Minibinder variants against ribulose phosphate epimerase

The binder covered a surface of ribulose phosphate epimerase from Pseudomonadota made up mostly of loops, along with a short helical turn and a few strand residues. All structures here were computed, and each effect on binding was a judgement from a model's assessment of the interface, not a measurement.

Target sequence: MTRAVAKGTKSHTGGCLCGAIRFEAQGPAGKPHTCSCKLCQRHSGALTVAWVEFPKEAVAWIGPGGAPSTYRSSDYSSRAFCGTCGGTIGAIDDAPVVALVLGGFDKTSAADLIPVSHSYRGGRPKWWHVECVKPTAE

Starting binder sequence: DEQERRENEQYQQQLKNYLRELEQNAQGLNQQDRDRLQRELQNIRRQLYQQQGGQQKSLKQLDVIQQQLEDTIAKIRRRASEQSQ

Predicted structure:
């Protein structure tokens, strides 16, 4: 850890299933949220996906496979995944933002990863429901 | 059921808050882009606040509004990025 001098700087790490794609994301995560849109479901295979965002310059691709493979999914964004194992990584927007799925993070307990909004709630089947226990529960 | 009604109400409020954020973000664009995008946001506002005989919008109907907001923020972000070059 050659630059861990600043006490307030956070580093989030993660990657794909096989380890070819690895990321290091610096600073606090932005806009933690879930999404159940069709693109998120088909890209991940999950009924809902938890996301966070980082500035592109805050994310380094440090694995032996380099940067993830991409699929152009809209006029403004590409879905990112590992070309070797298929693992879902995130989305890379035309704006200078990288979105990362929480399922790829090595640790998910940090406060800046806790979802604060939930998009496309109509994409979940009526029988699918997950209820989180409040942090202050005894 | 009651839980579904609460979730619907939370979703509507979340979309209203998101719309307000986008209206504020569009203020930072040049006049031409601002005027165009504010018209789009006004149309979304009318859809979101429109009553349907006292019935709540379904979650699927709210997803349509969600998509319109996501398309609009993409335009705002693209225009803002172009202005900073």
């Amino acid at each position: 850890m050659t630059r861990a001098v600043a006490k307030g700087t956070k580093s989030h790490t993660g990657g794909c299933l096989c380890g070819a794609i690895r990321f290091e994301a610096q600073g606090p995560a932005g806009k933690p949220h879930t999404c159940s849109c069709k693109l998120c479901q088909r890209h991940s295979g999950a009924l809902t996906v938890a996301w966070v965002e980082f500035p592109k310059e805050a994310v380094a691709w440090i694995g032996p496979g380099g940067a993830p493979s991409t699929y152009r999914s809209s006029d403004y964004s590409s879905r990112a995944f590992c070309g070797t194992c298929g693992g879902t990584i995130g989305a890379i927007d035309d704006a200078p933002v990288v979105a990362l799925v929480l399922g790829g993070f090595d640790k998910t307990s940090a406060a800046d990863l806790i979802p604060v909004s939930h998009s496309y709630r109509g994409g979940r089947p009526k029988w699918w429901h997950v209820e989180c226990v409040k942090p202050t529960a005894e | 059921d009651e839980q579904e009604r609460r979730e619907n109400e939370q979703y509507q409020q979340q979309l209203k808050n998101y719309l307000r954020e986008l209206e504020q973000n569009a203020q930072g664009l040049n006049q031409q882009d601002r005027d165009r995008l504010q018209r789009e946001l006004q149309n979304i506002r009318r859809q979101l606040y429109q009553q349907q005989g006292g019935q709540q919008k379904s979650l699927k109907q709210l997803d349509v509004i969600q998509q319109q907001l996501e398309d609009t923020i993409a335009k705002i972000r693209r225009r803002a990025s172009e202005q900073s070059q």

The starting binder met the target through helices 1 and 3, chiefly along target residues S117 to R124. Substitutions, always in the binder, were made on the running best, and each new design was compared with it.

Q14E gave a predicted gain and became the running best. On helix 1, glutamine had hydrogen bonded to target R121 and the backbone of target H118. Glutamate kept the backbone bond, still lay against target S117, and formed a salt bridge with the arginine. Adding a complementary charge at the same reach probably accounted for the gain. Elsewhere, binder L59 settled against target R121 and binder R77 paired with target D93.

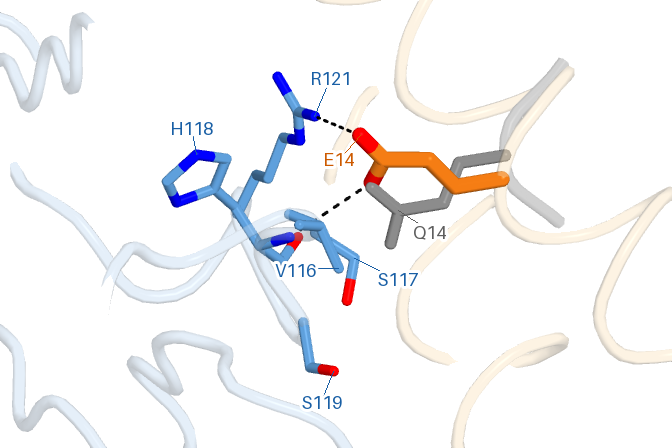
Q14E, with the old side chain in gray, the new one in orange, and target residues including S117, H118 and R121 in blue. Dashes in these pictures mark polar contacts in a single prediction; some don't hold up in repeat predictions, and the text doesn't count them.

Y11S ranked worse. The helix 1 tyrosine had rested against target R121 and hydrogen bonded to the backbone of target Y120. Serine bonded to target R121 instead, as did binder Q10, while binder R77 lost its bridge to target D93. The new polar contacts apparently could not replace the ring and its reach to the backbone.

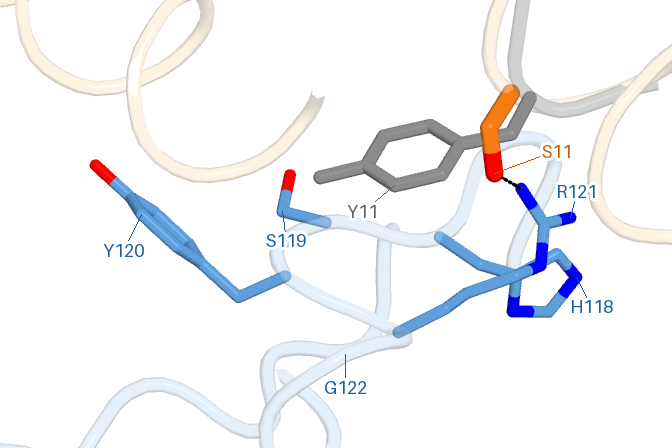
Y11S beside target Y120 and R121.

E14Q together with E70W was strongly disfavored by the calculation, and the binder could not be placed reliably. The pair removed the charge facing target R121 and put a bulky ring on helix 3 where glutamate had lain against target Y120. Since the starting design had formed an interface with Q14, the tryptophan probably added harm of its own.

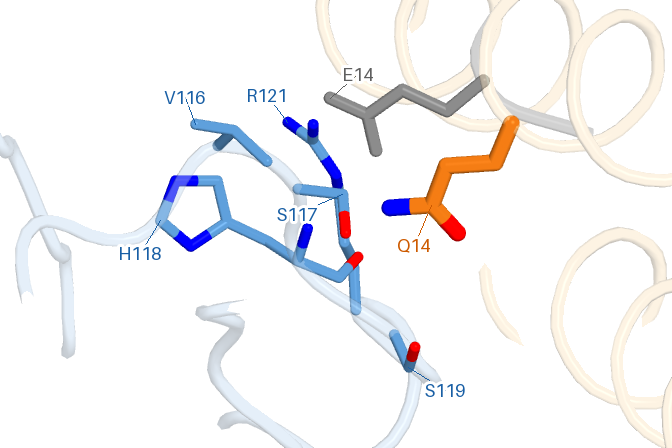
E14Q near target S117, H118 and R121, overlaid on the earlier design's pose.

Y11I was predicted to bind far worse, with no dependable arrangement on the target. Isoleucine is branched and has no hydroxyl, so it presumably could neither lie flat along target R121 nor bond to the backbone of target Y120.

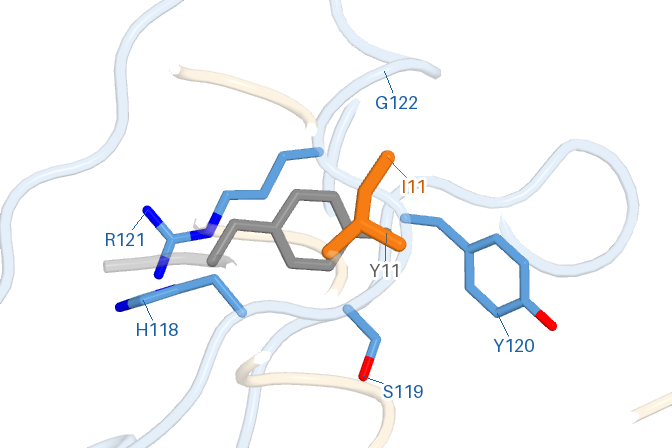
Y11I near target Y120 and R121, overlaid on the earlier design's pose.

E7Y brought a predicted loss. The helix 1 glutamate had formed a salt bridge with target R124. Tyrosine lay against that arginine and target R121, with a backbone hydrogen bond to the latter. Binder E4 took up a bridge to target R124, and binder Q10 and Y11 also gained contacts. These additions seemed to be worth less than a negative charge at position 7.

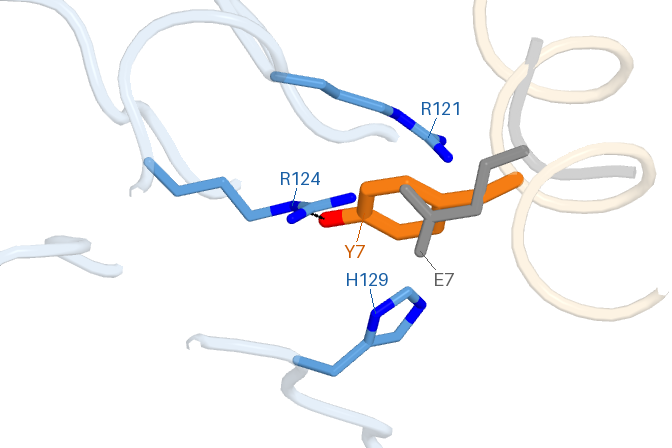
E7Y with target R121, R124 and H129.

The design combining Y18F and K60D ranked far worse, and its position on the target was uncertain. Binder Y18, on helix 1, had made no lasting target contact, whereas binder K60, on helix 3, had touched target G122. Shortening the lysine and reversing its charge may have disturbed that contact, but neither substitution was tried alone.

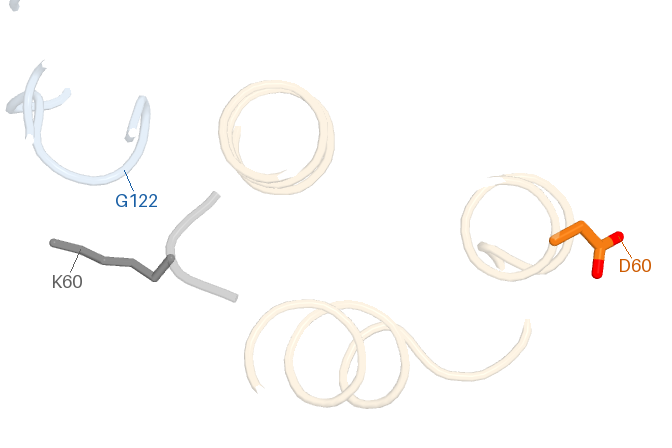
K60D near target G122, overlaid on the earlier design's pose.

I73R was favored by the calculation and was carried forward with Q14E. The helix 3 isoleucine had had no regular partner on the target, while arginine reached target E53 and formed a salt bridge. A long, positive side chain likely made use of an acidic group that a short hydrocarbon could not engage.

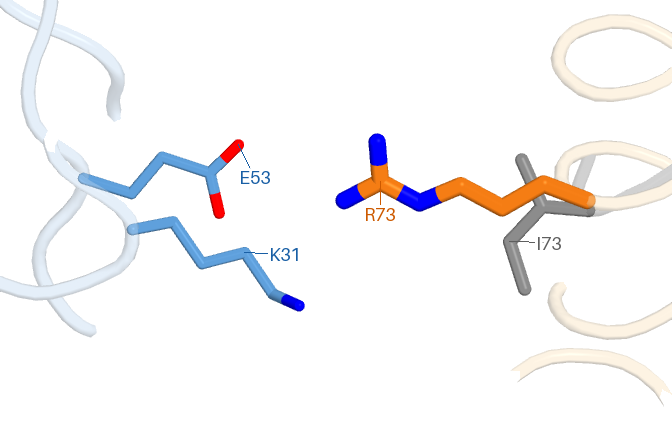
I73R with target K31 and E53.

E21Q produced a large predicted loss and left no trustworthy binding geometry. Binder E21, on helix 1, had formed a salt bridge with target K31. Glutamine has nearly the same shape but is neutral, which suggested that the charge itself mattered.

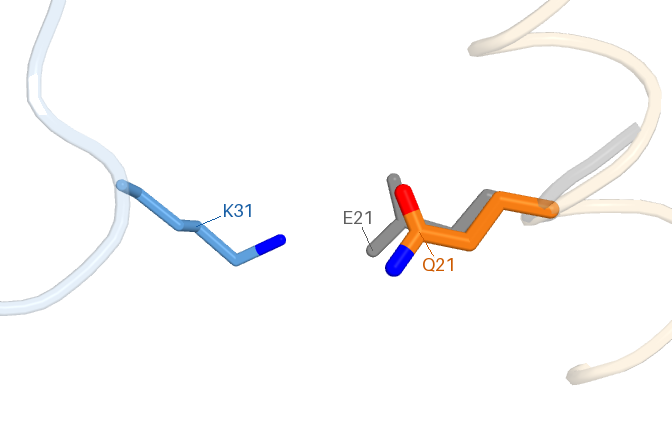
E21Q near target K31, overlaid on the earlier design's pose.

With Y11F, the binder was predicted to bind far worse and had no well-defined placement. Tyrosine had lain against target Y120 and R121 in the running best. Phenylalanine retains the ring and lacks only the hydroxyl, pointing to the hydrogen bond with the target Y120 backbone as an important interaction.

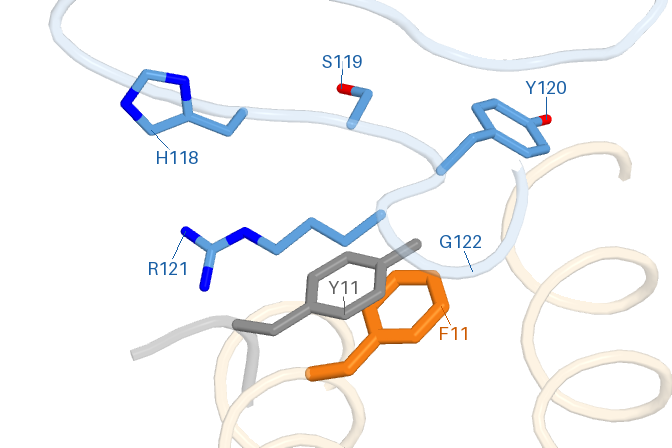
Y11F beside target S119, Y120 and R121.

The calculation strongly disfavored Y11R, for which no convincing complex emerged. Arginine can donate hydrogen bonds, but it replaced a rigid ring with a flexible, positive side chain that target R121 would probably repel.

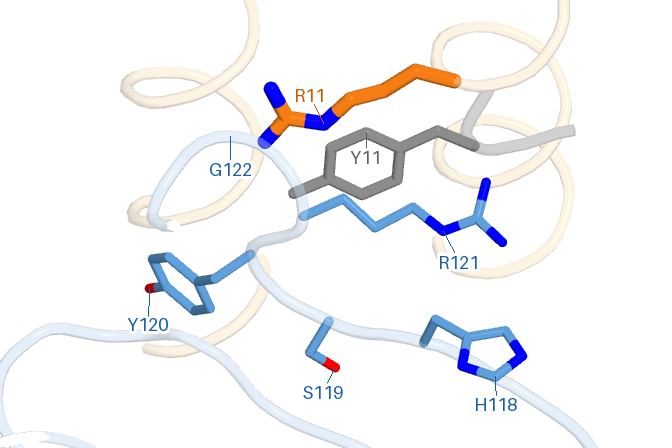
Y11R beside target Y120, R121 and G122.

Q10I ranked far worse, leaving the binding mode unresolved. The helix 1 glutamine had only grazed target R121, so its contacts did not explain a loss of this size.

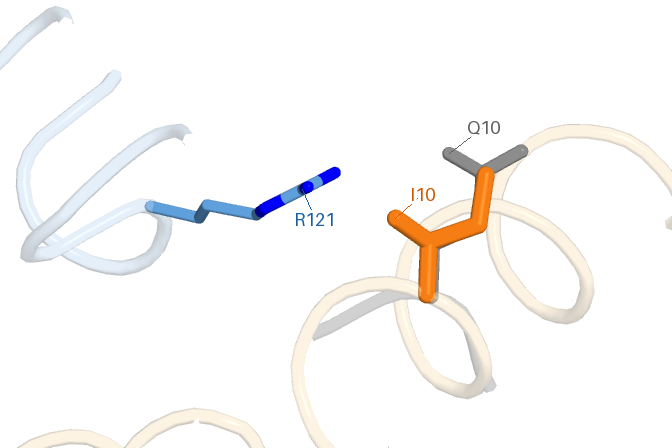
Q10I near target R121, overlaid on the earlier design's pose.

Q66L led to a large predicted loss, and the binder found no reliable seat. On helix 3, glutamine had fitted against target S119 and Y120. Branched, nonpolar leucine may have suited the polar groups of this loop less well than an amide.

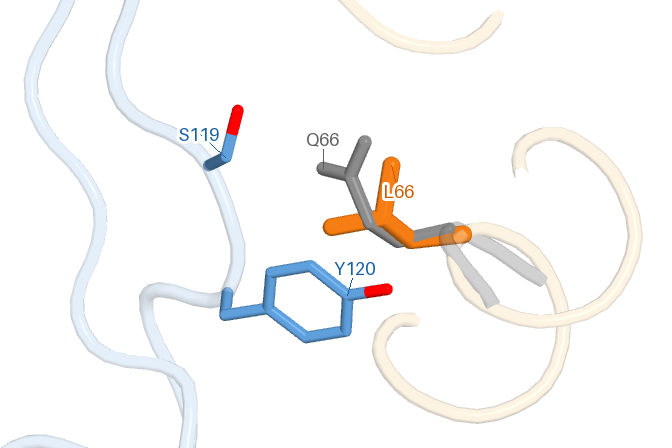
Q66L near target S119 and Y120, overlaid on the earlier design's pose.

The design with D71E and S81W was predicted to bind better, and both helix 3 substitutions joined the running best. Position 71 made no consistent target contact before or after. Serine 81 had made none either, but tryptophan reached target P96, and aromatic rings often stack well on proline. Binder R77 also came against target V97, and binder R73 against target K31 despite their like charges. The tryptophan contact was a plausible cause, though the two substitutions were never separated.

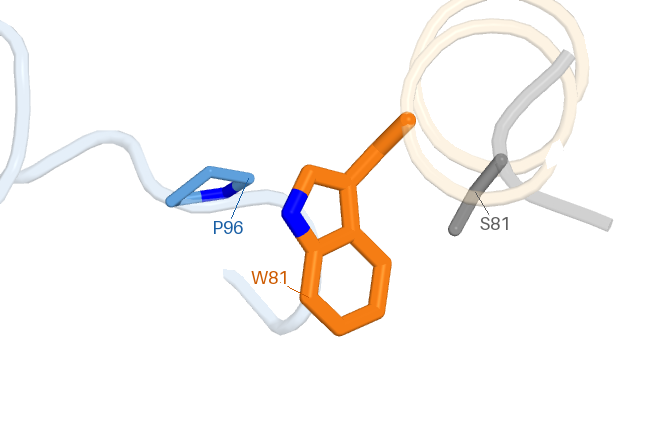
S81W with target P96.

E70D ranked better and was kept. Glutamate had simply leaned on target Y120, whereas the shorter aspartate hydrogen bonded to it, perhaps because its carboxylate was better positioned. Binder Q67 gave up a hydrogen bond to that tyrosine, and binder Y11 no longer rested on it. Farther along helix 3, binder R78 gained a salt bridge with target D94, and the close like-charge approach to target K31 passed from binder R73 to R77, so the benefit may not have been purely local.

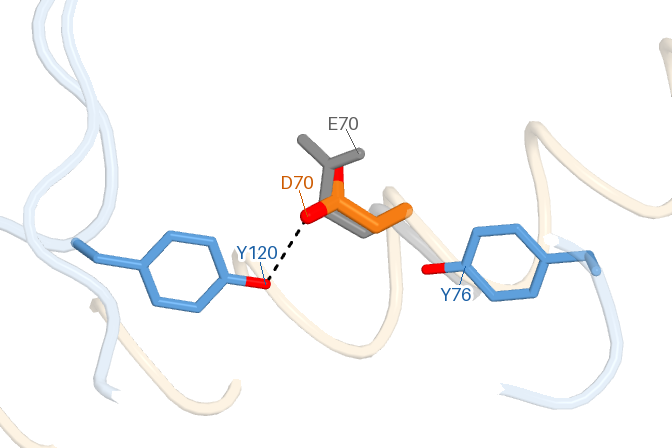
E70D with target Y76 and Y120.

E7Y, made on this newer running best, was disfavored by the calculation. Binder E7 had by now bridged both target R121 and R124. Tyrosine touched and hydrogen bonded with both residues, and binder Y11 and Q66 added contacts, but as before a neutral ring appeared a poorer partner for the arginines than a carboxylate.

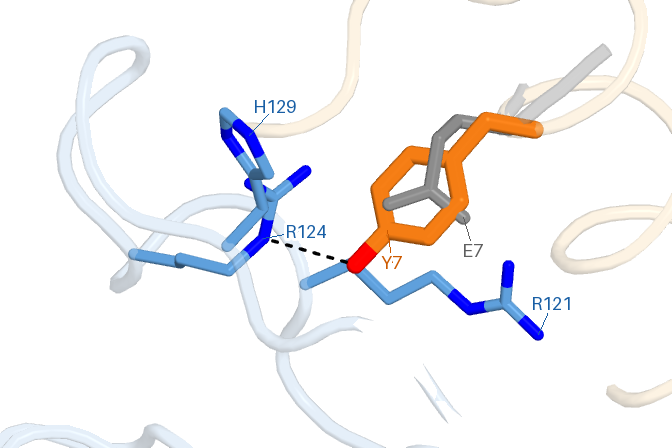
E7Y beside target R121, R124 and H129.

E14W was predicted to bind far worse. Tryptophan stayed against target S117 and hydrogen bonded to it, but the bridge to target R121 and the bond to the target H118 backbone were gone. On helix 3, binder Q66 gained hydrogen bonds while binder Q67 ceased to rest on target Y120. Bulk apparently could not stand in for the glutamate's interactions.

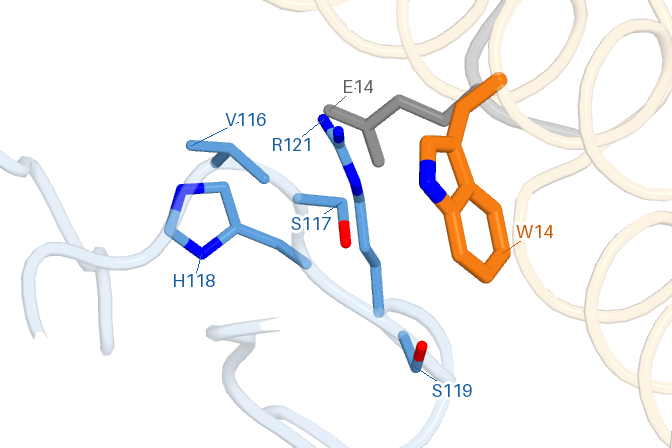
E14W with target S117, H118 and R121.

E14S gave a large predicted loss. Serine, probably too short to span the gap, held none of the glutamate's contacts. Binder E7 also lost its bridge to target R121, and a new one between binder E4 and target K126 seemingly did not compensate.

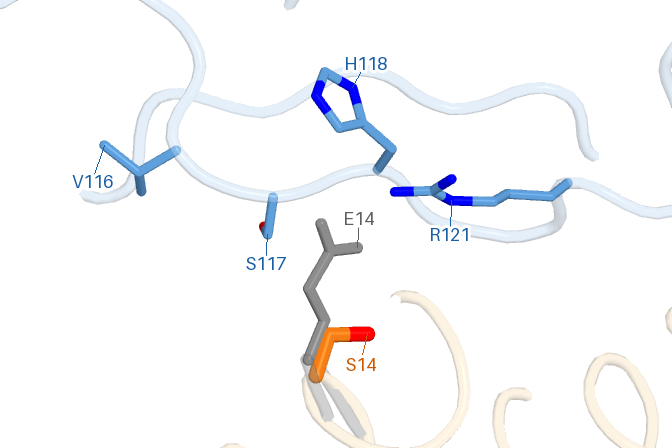
E14S with target S117, H118 and R121.

The best design overall carried Q14E, E70D, D71E, I73R and S81W. It ranked far better than the start, and its interface was predicted with confidence.

Final binder sequence: DEQERRENEQYQQELKNYLRELEQNAQGLNQQDRDRLQRELQNIRRQLYQQQGGQQKSLKQLDVIQQQLDETRAKIRRRAWEQSQ

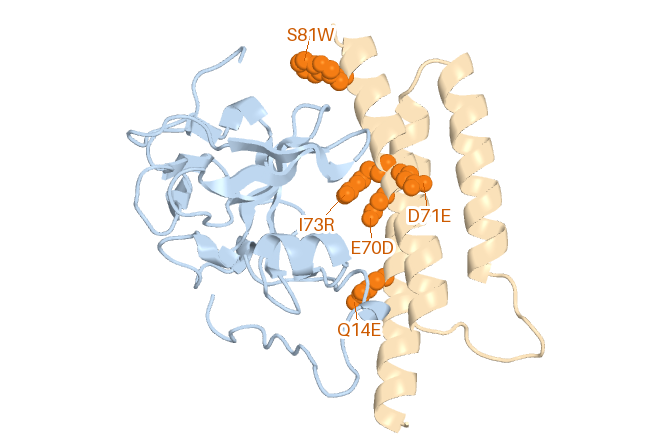
The whole final complex, with the target in pale blue, the binder in pale orange, and side chains that differ from the start as orange spheres.

On binder helix 1, the predictions favored acidic side chains facing the target's basic ones: E7 toward target R121 and R124, E14 toward target R121 and the H118 backbone, and E21 toward target K31. Position 11 did best as tyrosine, which offered both a ring and a hydroxyl. On helix 3, they favored glutamine at 66 and a short acid at 70 beside target Y120, and arginine at 73 facing target E53. Tryptophan at 81, against target P96, was favored in company with D71E. Binder D63, Q67, R77 and R78 also carried the modelled interface but were never varied.

The predictions argued against neutralizing those helix 1 glutamates, even for aromatic residues that made new contacts, and against every replacement tried for Y11. They also disfavored branched hydrophobic side chains at 10 and 66, the pairing of Y18F with K60D, and probably a bulky ring at 70.